# Designing a minibinder for 3-methyl-2-oxobutanoate hydroxymethyltransferase

Target sequence, from Alphaproteobacteria: MQLGLSESARVTTVDEARYRINKPNSRPRSSRIIALDATGERVLKSLAGMAWNDAKFLKYVRARPATDQLASLPVDAVLKDLDGNETSLNAEVAGADVTMMLIGSGSPAGAAEVVGNCCFVHGKLATGIVLNAGEGGADLAATLKAIRPYAAMLVVSTAEDYVAEILTSLRV

Starting binder: QYRLEVRQNPDGTVEIEVDGFTYILNLGSSLRRIRAYQLDDDRVRVIFELKKGELIIEMRIDDVEREFRRQ

Structure prediction before any mutation:
């Protein structure tokens, strides 16, 4: 992790902050939170009992084949909700304000890119939440590279405890 | 000029202001240290060192601003 890349950013105290009169732009939003692996699915199950504004918790199953003559990247996928009901990535992205990927160490190859491409095609924003809980995350750099072009926000957390706060700050 | 500011509030919450738009995180007593960087004209990174690991938030300013304004 690199620190101190730019001195244009700063941390301020409460007293200094009062002079800025800034307000969060918080509004309820329709969201889709898609676990890309078993770790993400487990985290979403632990959160399902909490109150969310208008969220669907989903898991990524597999990409759908491109229907074209091979020049296109996959932009759709099979998803399931936490009860096992099947839906499509395309339909869920089209129907939501925001889409978020919950990414652990076991993500299928290319899953983040498929979700990101789908969001891009629909003109929708995506957030990536990467759970880098130590061992087994051998390809974190590759994962970040794959989703950085598509993510409005990219969060890396070494602890699962903070996912609920991340979702709340994103108006989920 | 700073496009990213991070403020710690007395109630234990942290405000992350990106180009006039503010996120609020409740990190409570877990928070040990905050570092914030502007990586380039459009990207910012905030690092929260916590009792139990780290939370790193990397944002594209223009996309985040658009996201919050739309809602």
């Amino acid at each position: 992790m690199q620190l101190g890349l730019s001195e244009s950013a700063r941390v301020t105290t409460v007293d200094e902050a009062r002079y800025r009169i800034n307000k969060p732009n918080s509004r309820p939003r329709s969201s889709r939170i898609i676990a890309l692996d078993a770790t993400g699915e487990r985290v979403l199950k632990s959160l399902a009992g909490m109150a969310w504004n208008d969220a669907k918790f989903l898991k990524y199953v597999r990409a759908r084949p491109a229907t074209d003559q091979l020049a296109s990247l996959p932009v759709d996928a099979v998803l399931k909700d936490l009860d096992g009901n099947e839906t499509s990535l395309n339909a869920e992205v089209a129907g939501a304000d925001v889409t978020m990927m919950l990414i652990g160490s076991g993500s299928p190859a290319g899953a983040a890119e498929v979700v990101g491409n789908c969001c891009f095609v629909h003109g929708k924003l995506a957030t990536g939440i990467v759970l880098n809980a130590g061992e087994g995350g051998a390809d974190l750099a590759a994962t970040l590279k794959a989703i950085r072009p598509y993510a409005a926000m990219l969060v890396v957390s070494t602890a699962e405890d903070y996912v609920a706060e991340i979702l709340t700050s994103l108006r989920v | 000029q700073y496009r990213l500011e991070v403020r710690q509030n007395p109630d234990g919450t942290v405000e992350i202001e990106v180009d006039g738009f503010t996120y609020i995180l409740n990190l409570g007593s877990s928070l040990r240290r905050i570092r914030a960087y502007q990586l380039d004209d459009d990207r910012v990174r905030v690092i929260f060192e916590l009792k139990k690991g780290e939370l790193i938030i990397e944002m594209r300013i223009d996309d985040v601003e658009r996201e919050f304004r739309r809602q």

Nothing was measured in the lab, so every structure and every outcome here is a computed prediction.

## Round 1: R69→P

Binder R69, in the loop after the helix, had no lasting contact with the target. Proline there ranked worse than the starting design, which remained the reference (the best design so far). The variant could not be placed reliably on the target. Proline may have restricted the tail's backbone, but no lost contact explained the result.

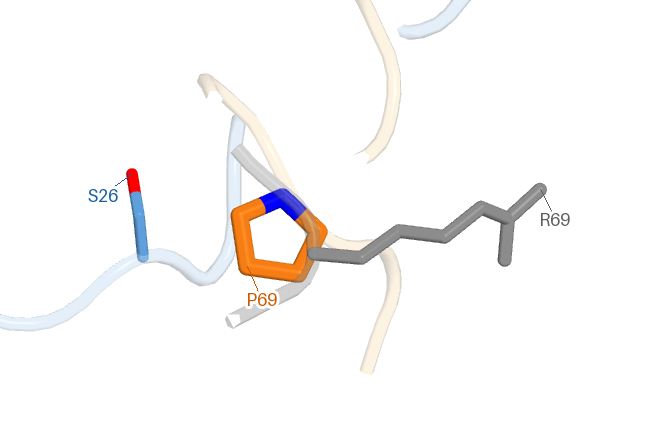
R69→P beside target S26, with the old side chain in gray, the new one in orange and target residues in blue. Here and below, any dashes link polar atoms that lie close in one sampled model; the description keeps to bonds found in a majority of the models.

## Round 2: E5→L

E5, on the binder's first strand, formed a salt bridge with target R20. The change to leucine was predicted to improve binding, and the variant became the reference. The binder shifted, L5 packed against target R10, and binder R70 came near the like-charged target K124. Nonpolar packing on the arginine's long side chain may have been worth more than the salt bridge.

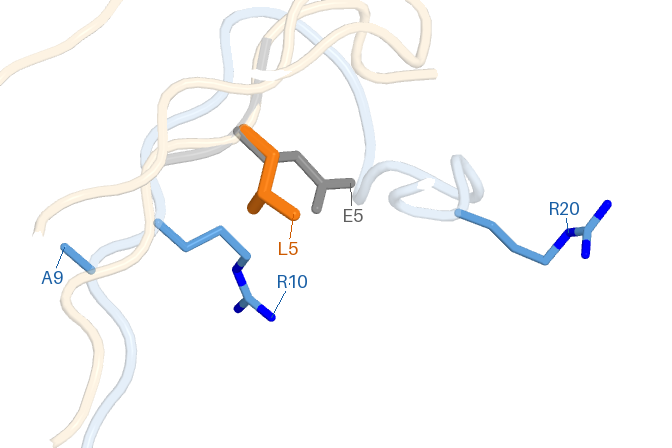
E5→L with target A9, R10 and R20.

## Round 3: I56→F

Binder I56, on the sixth strand, was hydrogen-bonded backbone to backbone with target V156. Phenylalanine scored below the reference. The binder docked differently, with F56 packing on target L154 and V156 and its backbone bonding to L154 instead. The bulky ring probably did not fit the original strand pairing.

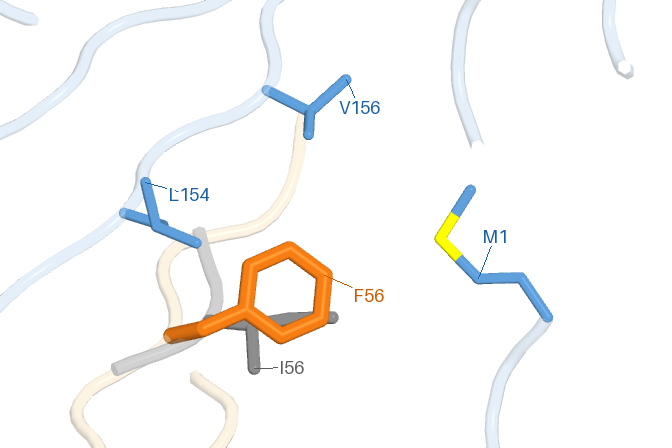
I56→F with target M1, L154 and V156, the old binder laid onto the new pose.

## Round 4: N26→Q

In a binder loop, N26 made a hydrogen bond through its backbone to target E165. Lengthening it to glutamine was predicted to be harmful. Q26 kept the bond and packed on E165, and binder E17 gained a salt bridge with target R20. However, binder L5 lost its packing on target R10, and binder R70 left target K124. The loss at L5 may have outweighed the gains.

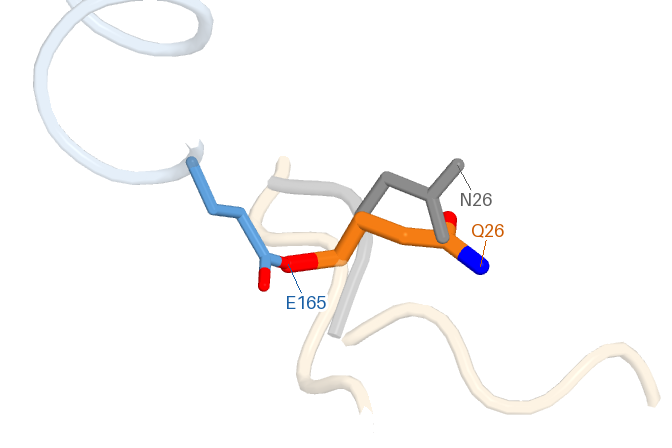
N26→Q with target E165.

## Round 5: Y37→D

Y37, on the binder's fourth strand, made no consistent target contact in the reference. With aspartate, the design ranked far worse, and no dependable binding pose emerged. Aspartate is a poor strand former and cannot replace an aromatic ring's packing, so the damage may have been to the binder's own fold.

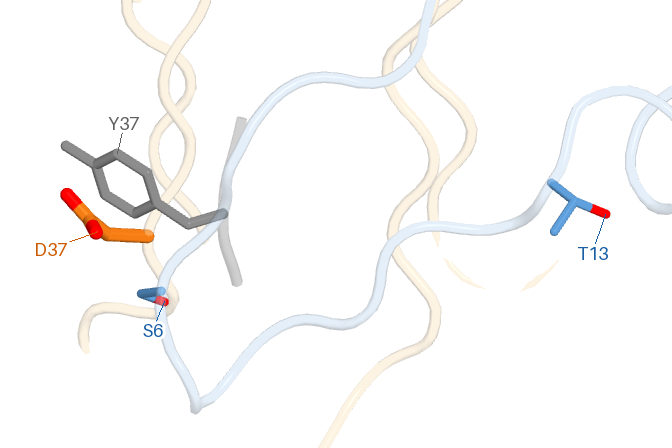
Y37→D with target S6 and T13.

## Round 6: K51→A

Binder K51 sat in the loop before the sixth strand, with no regular partner on the target. Trimming it to alanine was predicted to stabilize the complex, and the change joined E5→L in the reference. A51 had no partner either, but the pose shifted and binder R66 packed on target L125. Any benefit was presumably indirect.

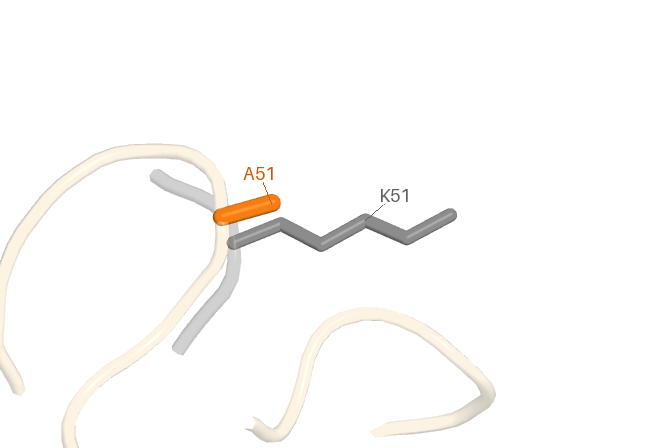
K51→A, with no target residue near enough to be drawn.

## Round 7: R69→P

Proline was tried again at binder R69, which still had no persistent hold on the target. The variant scored far below the reference. Its placement was again uncertain, and the contacts offered no explanation.

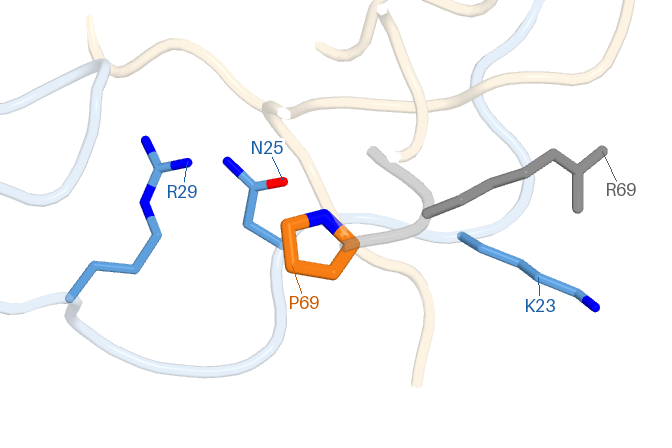
R69→P with target K23, N25 and R29.

## Round 8: I56→K

Lysine replaced binder I56, whose backbone paired with target V156. This was predicted to impair binding severely, and the variant had no well-defined position on the target. A long, charged side chain probably supported the strand pairing less well than a compact, β-branched one.

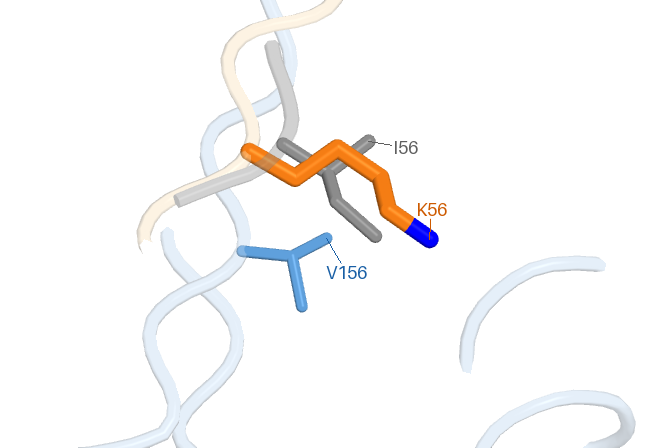
I56→K with target V156.

## Round 9: L5→R

Binder L5, now packed against target R10 and T12, was changed to arginine. The design ranked far worse. The binder moved, and R5 only grazed target T12. Nonpolar packing had been exchanged for a positive charge near target R10 and R20, which likely repelled it.

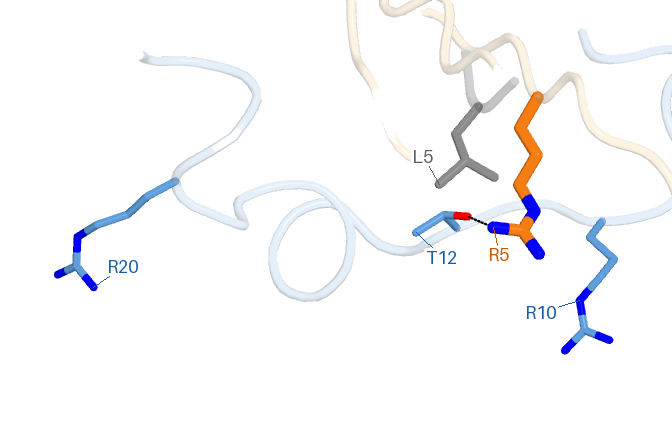
L5→R with target R10, T12 and R20.

## Round 10: N26→D

Binder N26 by now only brushed target E165 and S169. Aspartate was predicted to destabilize the complex greatly. D26 lay close to the similarly negative E165, the pose shifted, and binder R66 lost its packing on target L125. Repulsion would explain why aspartate was so costly, while the earlier glutamine suggested that length mattered too.

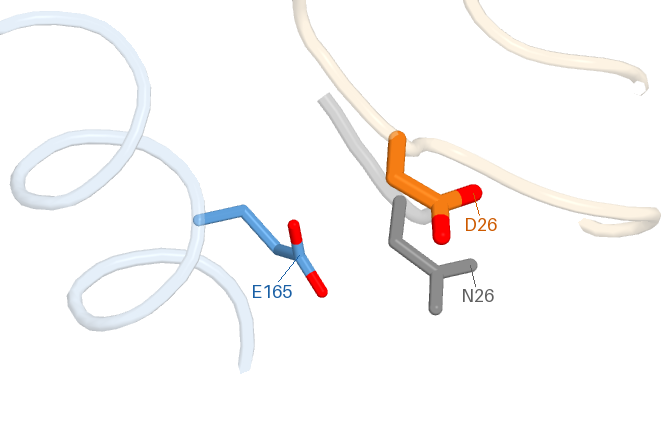
N26→D with target E165.

## Round 11: L5→G

Glycine removed the side chain of binder L5, which rested on target R10 and T12. The result scored far below the reference, with no trustworthy docking arrangement. Glycine offers nothing to pack with and tends to loosen strands. With the glutamate and arginine results, this suggested that the position favored a sizeable nonpolar side chain.

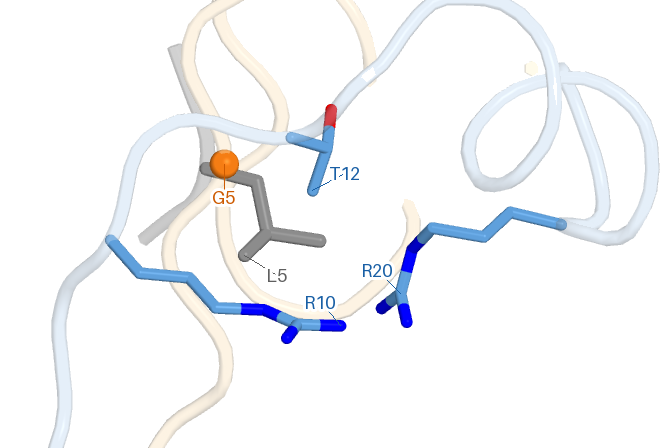
L5→G with target R10, T12 and R20, the variant laid onto the earlier design's pose.

## Round 12: I56→V

Binder I56, still paired with target V156, was shortened to valine. The change was predicted to be harmless but no improvement, and was not carried forward. V56 preserved the backbone bond, although the pose shifted and binder R66 came off target L125. Unlike phenylalanine and lysine, valine shares isoleucine's compact, β-branched shape, which was probably what this site needed.

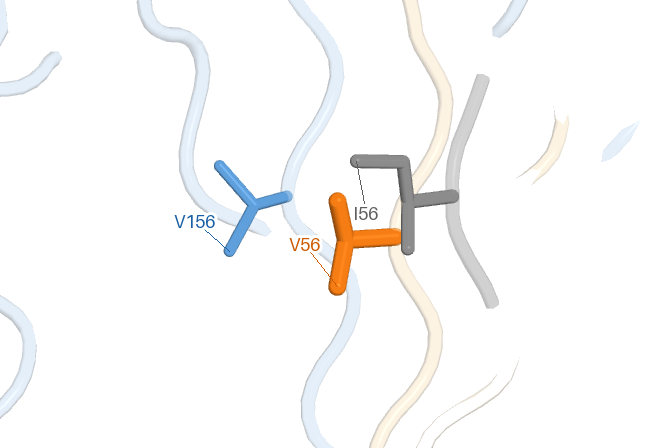
I56→V with target V156.

## Round 13: I34→V

I34, on the binder's fourth strand, lightly touched target Q2, L3 and G4. Valine ranked worse than the reference. The binder shifted, and V34 kept no stable contact with the target. Isoleucine's extra carbon may have helped hold this strand near the target's N-terminus, though such faint contacts were thin evidence.

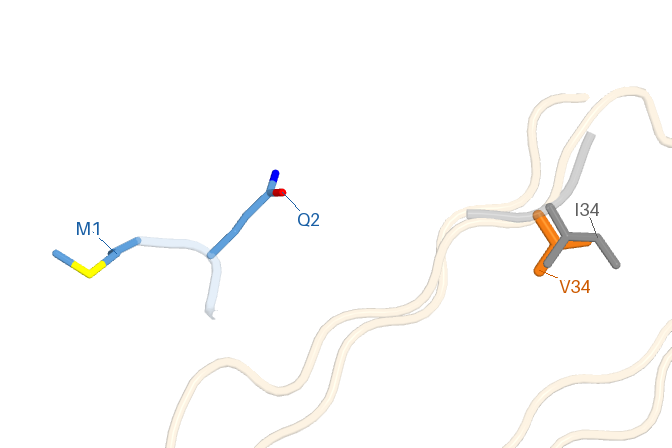
I34→V with target M1 and Q2.

## Round 14: Q38→L

Further along that strand, binder Q38 packed on target S8. Leucine was predicted to be very harmful, and the variant could not be docked with any certainty. A polar amide may have suited the serine's surroundings better, but one packing contact hardly explained so large a drop.

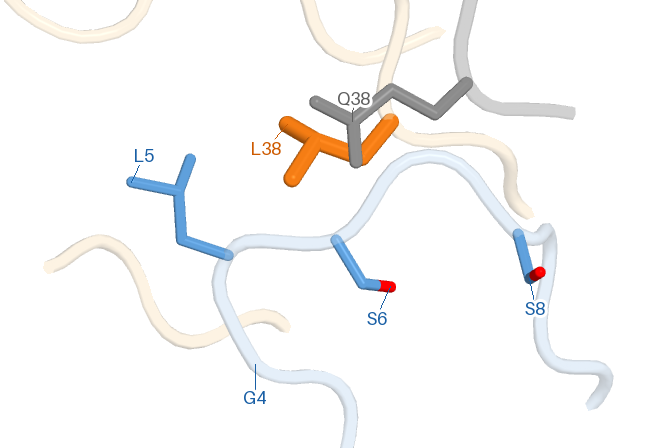
Q38→L with target G4, L5, S6 and S8.

## Round 15: E67→L

E67, in the binder's helix, packed on target R29 and L125 and formed a salt bridge with R29. Leucine scored far above the reference and was kept, alongside E5→L and K51→A. L67 packed on target L125, A152 and M153, and its backbone hydrogen-bonded to target R29. As the pose shifted, binder Y23 gained packing and a hydrogen bond with target S169, and binder L27 settled on target Y162. Leucine likely suited this hydrophobic patch much better than a carboxylate, which is costly to strip of water.

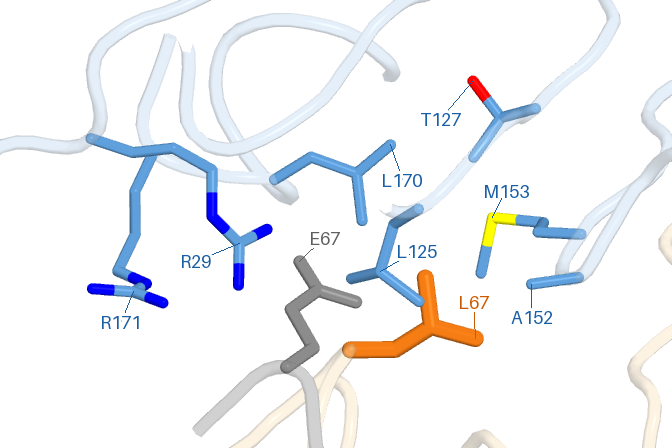
E67→L with target R29, L125, T127, A152, M153, L170 and R171.

## Round 16: E17→P

On the binder's second strand, E17 formed a salt bridge with target R20. Proline was predicted to impair binding, so the reference stood. The binder took a different pose, in which P17 had no sustained target contact. Besides removing the charge pair, proline lacks a backbone NH and may have distorted the strand.

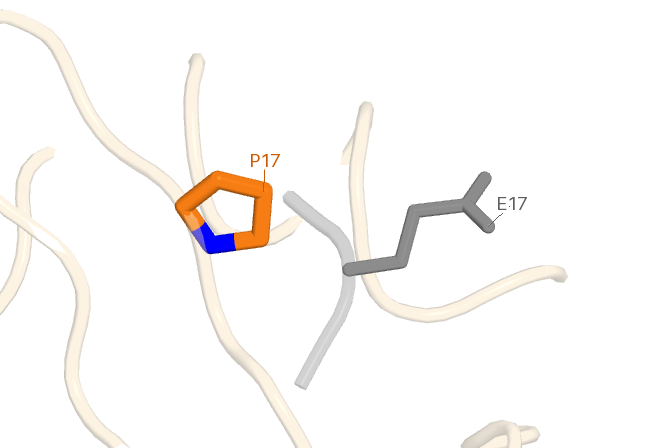
E17→P, the old binder laid onto the new pose, with no target residue near enough to be drawn.

## Round 17: R69→P

The backbone of binder R69 now hydrogen-bonded to target R171. Proline this time ranked about level with the reference and was not adopted. P69 just skimmed target S26 and R29. Binder F68 moved from target M153 to L170, binder Q71 packed on target P24, and binder R66 lost its backbone bond to target R29. Firmer anchoring of the helix by L67 may have let the tail tolerate a proline that it had not before.

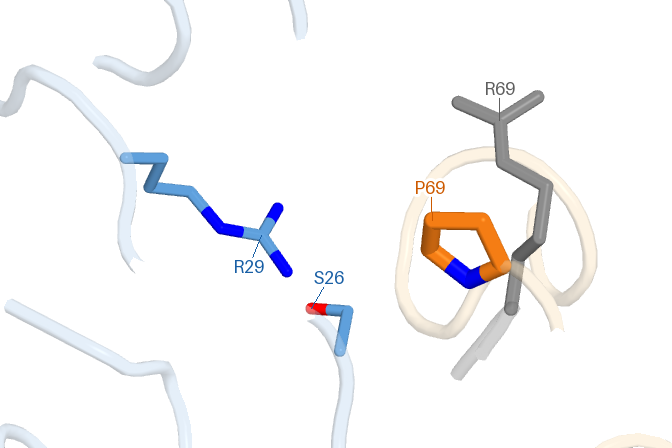
R69→P with target S26 and R29.

## The final design

The best design came from round 15 and carried E5→L, K51→A and E67→L. It ranked far better than the start, and its interface was predicted with confidence.

Final binder: QYRLLVRQNPDGTVEIEVDGFTYILNLGSSLRRIRAYQLDDDRVRVIFELAKGELIIEMRIDDVERLFRRQ

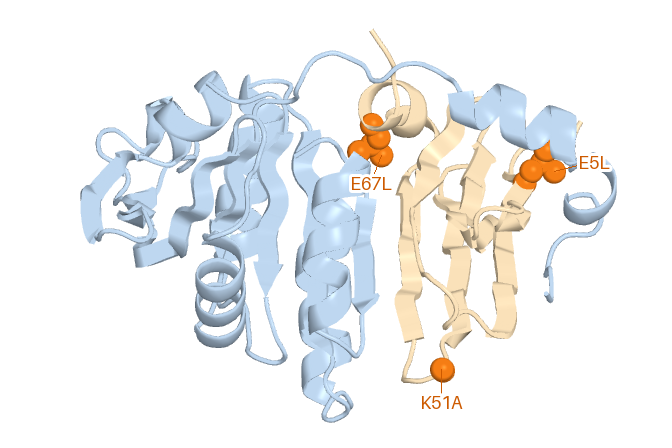
The whole final complex, with the target in pale blue, the binder in pale orange and side chains that differ from the start as orange spheres.

## What this target wants from a binder

The predictions favored an interface built on strand pairing, with the backbones of binder E54, I56, E58 and R60 bonded to target T158, V156, L154 and A152. Position 56 did best with isoleucine or valine. Nonpolar side chains surrounded this pairing: binder Y23, I57, M59 and F68 packed on target M153, binder L25 and L55 on target I166, and binder L27 and L50 on target Y162. Salt bridges joined binder E15 and E17 to target R20, and binder E58 to target R148.

The largest predicted gain came from leucine at binder position 67, against target L125, A152 and M153. Leucine was also favored at binder position 5, although it had no clear target contact in the final model, and alanine at 51 seemed to help indirectly. Binder N26, I34, Y37 and Q38 each ranked better than the replacements tried.

In the binder, the predictions argued against an aromatic ring or positive charge at 56, arginine or glycine at 5, and an acidic residue at 26, next to target E165. They also disfavored proline in the strand at 17, while proline in the tail at 69 was at best neutral.